User: What surface does the binder cover on MoaD, the molybdopterin synthase subunit from Rhodospirillales? Here are the sequences.

Target: MARVSFTSHLRKVAPTEAVHIAAGNLGNALEPVFARYPKLRGYVVDEQNRLRKHVVIFLNGERLAAADWPSHLVDEDDEIHVLQALSGG

Starting binder: DDEDEEDIVKQMLKQLYEFLKSRKGKMSAKTIKKIAKGFVDFIQEIASDDDDDDDDDSDDVRAAIKLFKKFLNQDNVTVEDILDFLKRLI

Advisor: It covers a strand surface made of target V56, F58, H81 and L83, bordered by H9 and by loops carrying H54, E62, R63, A85 and L86. Two helices of the 90-residue binder lie against it. Every structure and binding effect here is computed, not measured.

User: True or false: the binder substitutions I35->M and E45->D would boost affinity.

Advisor: False; predicted affinity stays level. In the second helix, M35 keeps isoleucine's contacts with target F58 and H81 and adds G61, while the shorter D45 still forms a salt bridge with target R63. Neither substitution is kept.

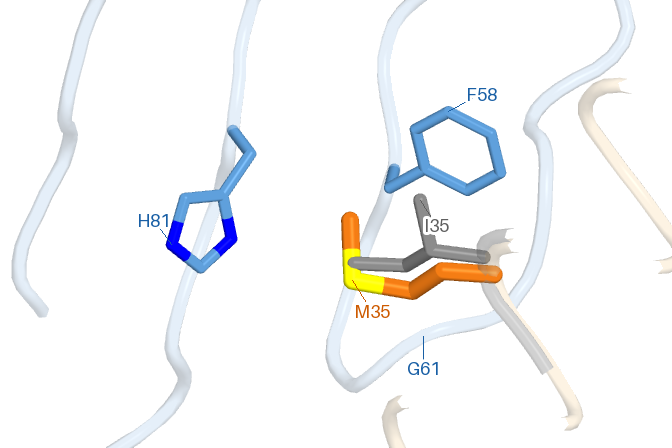
I35->M near target F58, G61 and H81, with the old side chain gray, the new one orange and target residues blue. Dashes in these pictures mark polar contacts in a single prediction; only those that persist from model to model count as bonds in the text.

User: What affinity change is expected for Q15->N with D41->Y?

Advisor: None to speak of in the prediction. In the first helix, N15 still touches target H9 but trades glutamine's hydrogen bond to it for one to the target's A85 backbone, perhaps an even exchange. Position 41 only grazes target R63 with either side chain. The starting binder remains the working design.

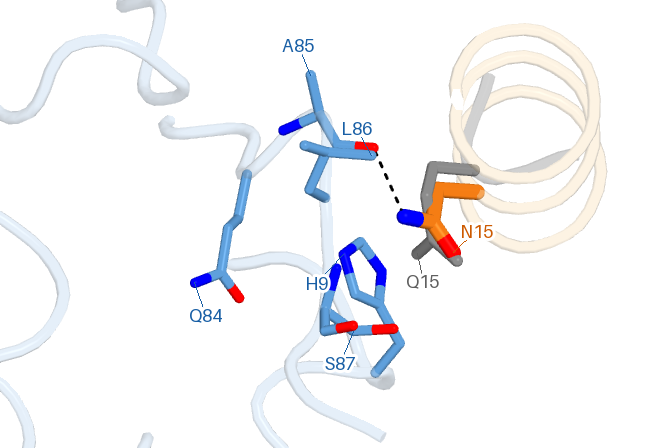
Q15->N near target H9, Q84 and A85.

User: Would I35->Y with F39->L bind better or worse than the working design?

Advisor: Neither; it is modelled as about the same. Y35 touches target F58 and G61 but leaves H81. Binder F39 lay against target V56, F58, L83 and A85, whereas L39 only brushes F58. New contacts from binder I8 and Q11 may offset that loss. The pair is set aside.

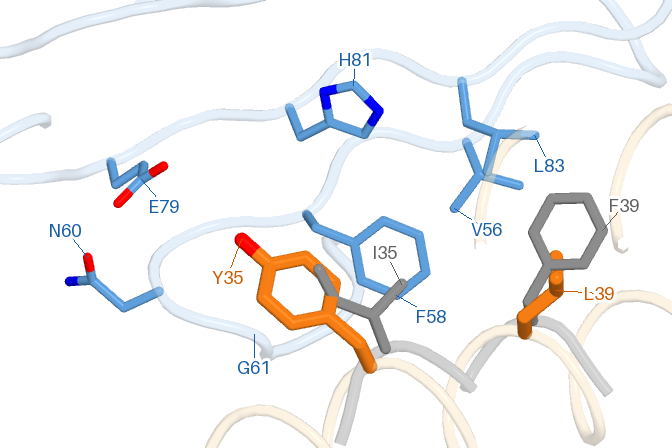
I35->Y and F39->L near target V56, F58 and H81.

User: True or false: G38->R would strengthen binding.

Advisor: False; predicted affinity falls sharply. Binder G38, in the second helix, lies just within reach of target F58 and R63. With arginine there, the complex cannot be modelled reliably, so any explanation is tentative: a long, positive side chain may lack room and repel R63. Glycine stays.

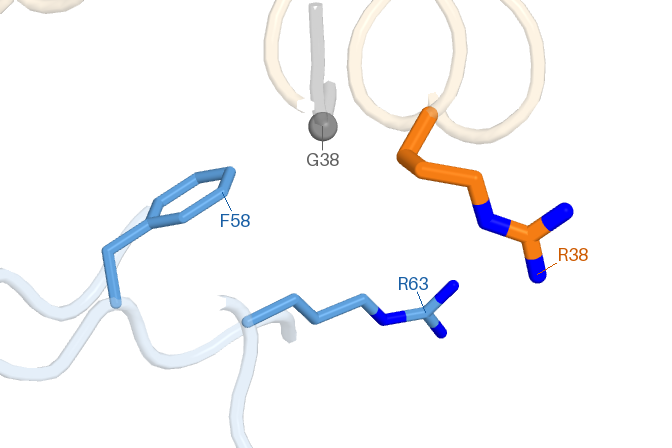
G38->R near target F58 and R63.

User: What is the expected change for Q15->R with I35->M?

Advisor: A predicted increase, making this the working design. R15 gives up the hydrogen bond to target H9, but lies along H9, A85, L86 and S87 and hydrogen-bonds to both the side chain and backbone of Q84. Binder E18 now bonds to target H9, and the binder's G38 backbone to target R63. M35 makes the same contacts as in the first round, which brought no gain. Arginine's reach and hydrogen-bond donors are therefore the likelier cause, though this substitution is not tested alone.

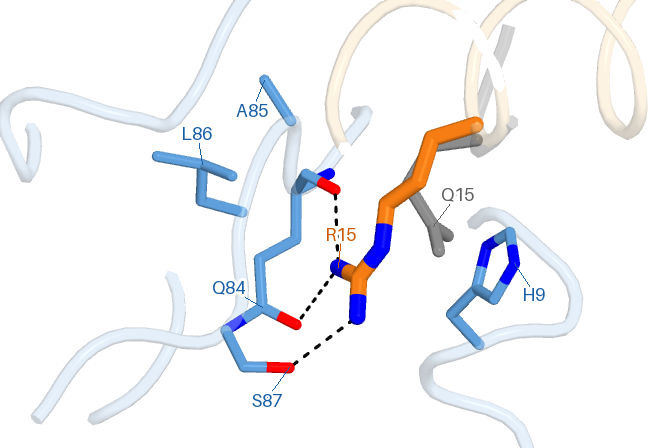
Q15->R near target H9, Q84 and L86.

User: Would F39->M with E45->W bind better or worse?

Advisor: Worse, by prediction, so both are dropped. Of phenylalanine's hydrophobic partners on the target, M39 retains only A85. W45 rests against target K53 but cannot replace glutamate's salt bridge with target R63. Either loss could matter.

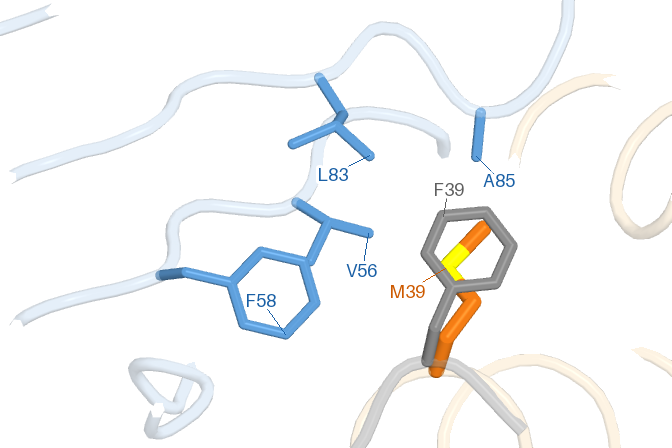
F39->M near target V56, F58, L83 and A85.

User: True or false: F39->M alone would raise affinity.

Advisor: False; computed affinity goes down, so this substitution is enough to cause a loss. M39 only skims target V56 and F58, and binder R15 loses its contacts with target A85, L86 and the Q84 backbone. A flexible chain probably covers this patch less well than a broad ring. F39 stays.

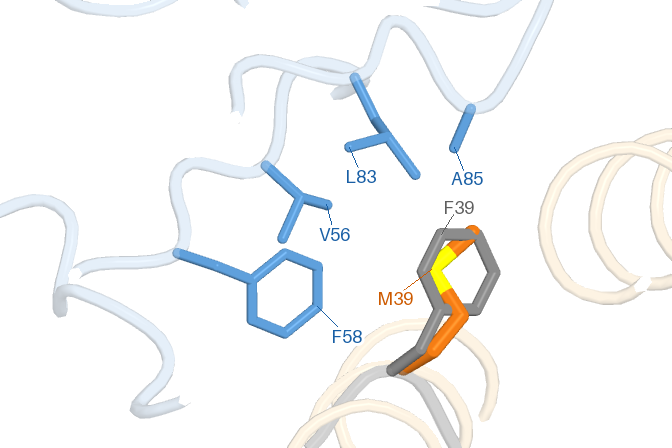
F39->M near target V56, F58, L83 and A85.

User: What change is expected for F19->L with R23->K?

Advisor: Essentially none is predicted. In the first helix, L19 keeps target H81 but loses L83, while K23 sits closer to H81 than arginine did. Binder I8 and M12 shift from target L86 to H54, so contacts seem to be redistributed without net benefit. The working design is unchanged.

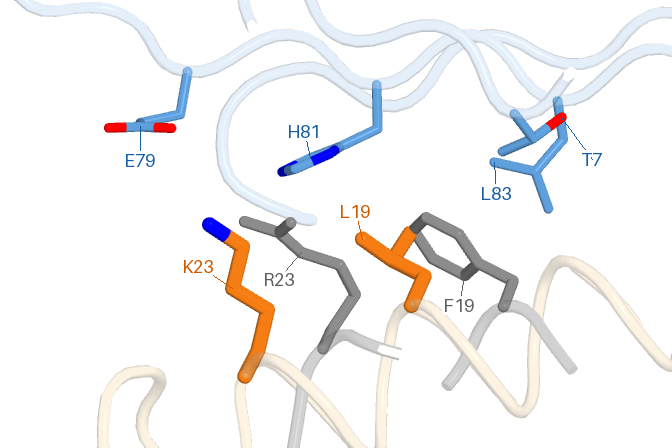
F19->L and R23->K near target H81 and L83.

User: Would R15->K with F19->L bind better or worse?

Advisor: Neither; the prediction is about level. K15 leaves arginine's path along target H9 and A85 through S87, instead touching T7 and Q84 and hydrogen-bonding to the T7 backbone. L19 again keeps only target H81. Lysine is also long and positive, which may let it stand in through different contacts. Neither substitution is adopted.

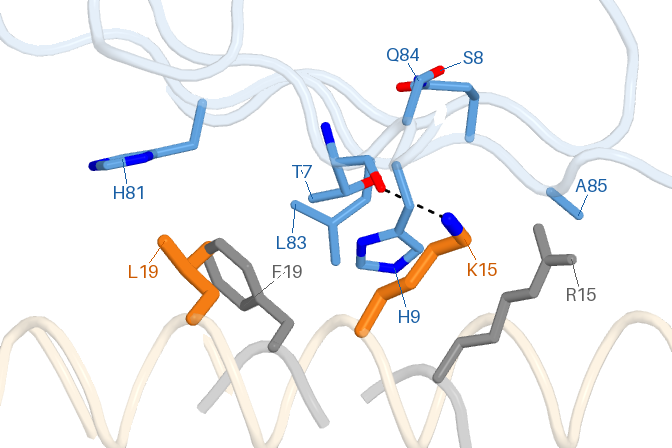
R15->K and F19->L near target T7, H81 and Q84.

User: True or false: Q11->W with K34->R would improve affinity.

Advisor: False; modelled affinity drops. W11, in the first helix, adds target A85 to its L86 contact. R34, in the second, bonds to the target's N60 backbone but loses lysine's salt bridge with E62. Binder R15 and E18 each lose a hydrogen bond too. Tryptophan may crowd its neighbors, but the two effects cannot be separated. Both are discarded.

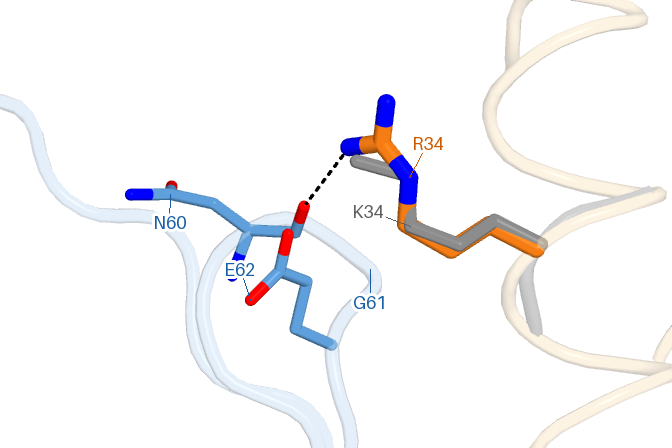
K34->R near target N60, G61 and E62.

User: What is the expected change for M27->Q?

Advisor: An increase in predicted affinity, and Q27 joins the working design. In the loop between the binder's helices, methionine lay against target H81, whereas glutamine only grazes H81 and E79. Binder F19 gains target F58 and binder R23 settles against target H81, which binder M35 leaves. Glutamine's own contacts don't explain the gain; it may let its neighbors fit better.

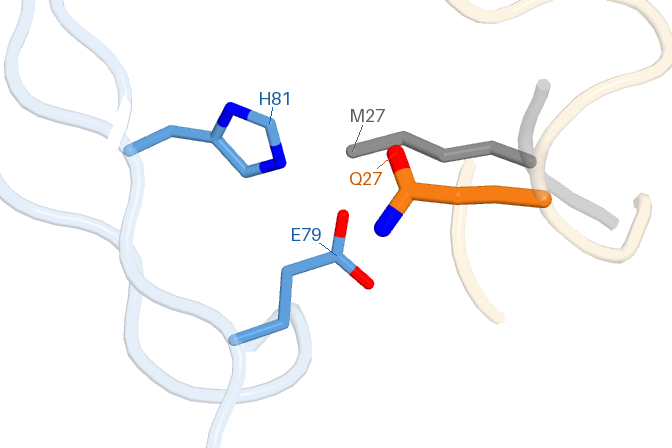
M27->Q near target E79 and H81.

User: Would R23->Y with F42->Y bind better or worse?

Advisor: Worse, according to the prediction. Y23 hydrogen-bonds to target H81 but forfeits the salt bridge that arginine makes with target E79 in the working design. In the second helix, Y42 keeps target V56, R63 and A85 and bonds to the K53 backbone, but loses H54. The new hydrogen bonds apparently don't repay the losses, and neither tyrosine is kept.

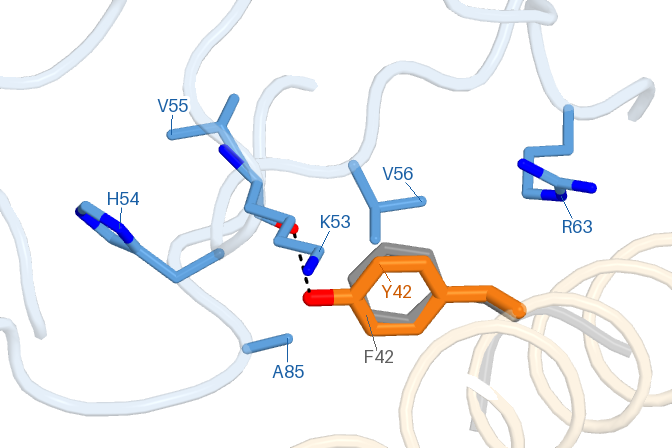
F42->Y near target K53, H54, V56 and R63.

User: True or false: R15->H with F39->I would tighten binding.

Advisor: False; predicted affinity falls steeply. H15 touches much the same target stretch as arginine, but its hydrogen bonds move from Q84 to S87 and the A85 backbone. I39 reaches only target F58. Both lost hydrophobic coverage and the loss of a long, positive side chain could contribute. R15 and F39 remain.

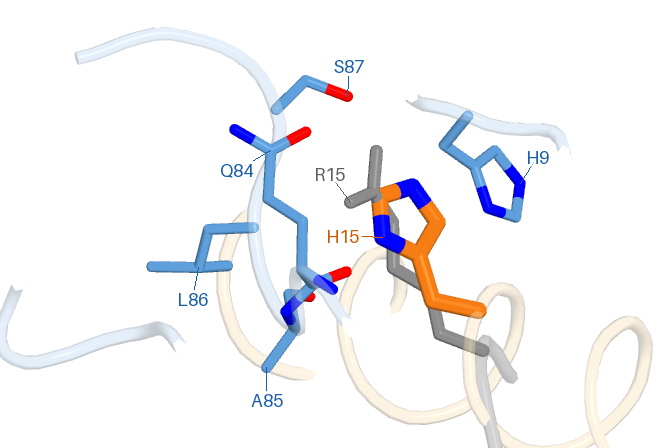
R15->H near target H9, Q84, A85 and S87.

User: What change is expected for K34->H with M35->A?

Advisor: A large predicted decrease, so both are rejected. Binder K34 paired with target E62, and binder M35 covered target F58 and G61. The variant gives no dependable model of the complex, so its contacts are unknown. Removing a charge and a hydrophobic side chain together plausibly loosens this edge.

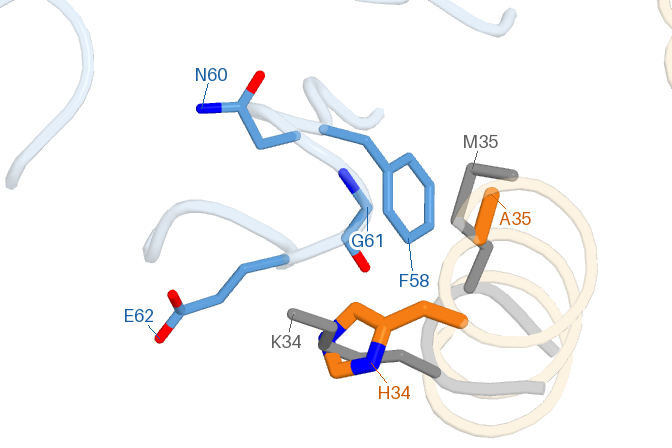
K34->H and M35->A near target F58, G61 and E62.

User: Would F39->L with F42->Y bind better or worse?

Advisor: Worse in the modelling, and the working design stands. L39 holds target V56 and F58 but loses L83 and A85. Y42 again trades target H54 for a bond to the K53 backbone. Since L39 was tolerated alongside Y35 and both Y42 variants decline, the added hydroxyl is a suspect, though it is never tested alone.

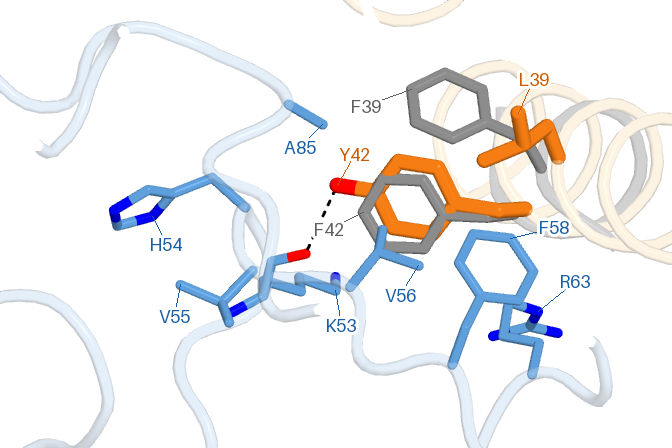
F39->L and F42->Y near target H54, V56 and F58.

User: True or false: I46->Y with A47->I would boost affinity.

Advisor: True; predicted affinity goes up, and both enter the working design. Late in the second helix, I46 touched only target K53, while the larger Y46 spans K53, H54 and L86. Position 47 has no lasting target contact before or after. The ring is the likelier contributor, although I47 could act through the binder's own fold.

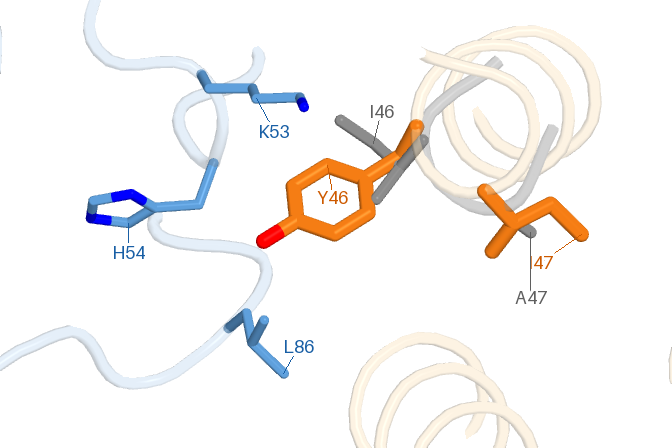
I46->Y and A47->I near target K53, H54 and L86.

User: Which design comes out best overall?

Advisor: The one carrying Q15->R, M27->Q, I35->M, I46->Y and A47->I. It is predicted to bind far better than the starting binder, and its interface is modelled with confidence.

Final binder: DDEDEEDIVKQMLKRLYEFLKSRKGKQSAKTIKKMAKGFVDFIQEYISDDDDDDDDDSDDVRAAIKLFKKFLNQDNVTVEDILDFLKRLI

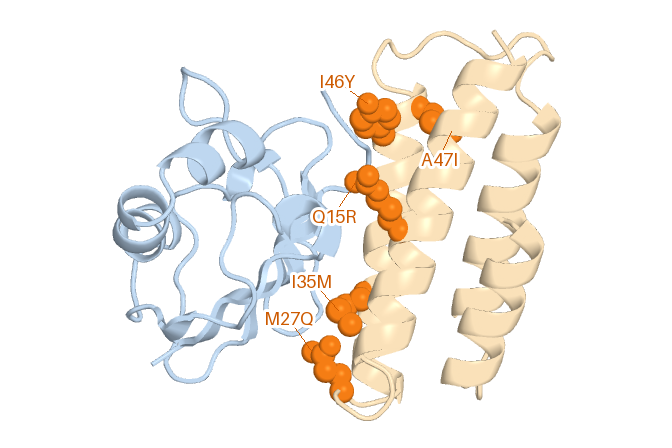
The final complex, with the target pale blue, the binder pale orange and side chains that differ from the start as orange spheres.

User: What does this target want from a binder?

Advisor: The predictions favor an aromatic center: binder F39 over target V56, F58, L83 and A85, with binder F42 beside it against target H54, V56 and R63. Binder F19 and M35 extend the cover over target F58, though position 19 tolerates leucine. Binder I8, M12 and Y46 gather around target L86.

At the rim, they favor a long, positive side chain at binder 15 near target Q84, glutamine over methionine at 27, and glycine at 38. Binder K34 beside target E62, R23 near target H81 and E79, and an acid at 45 facing target R63 look worth keeping, although they are only changed in pairs.

The clearest substitutions to avoid are G38->R and F39->M, each predicted to weaken binding alone. F42->Y, R15->H with F39->I, and K34->H with M35->A are also disfavored, but only on the evidence of combinations.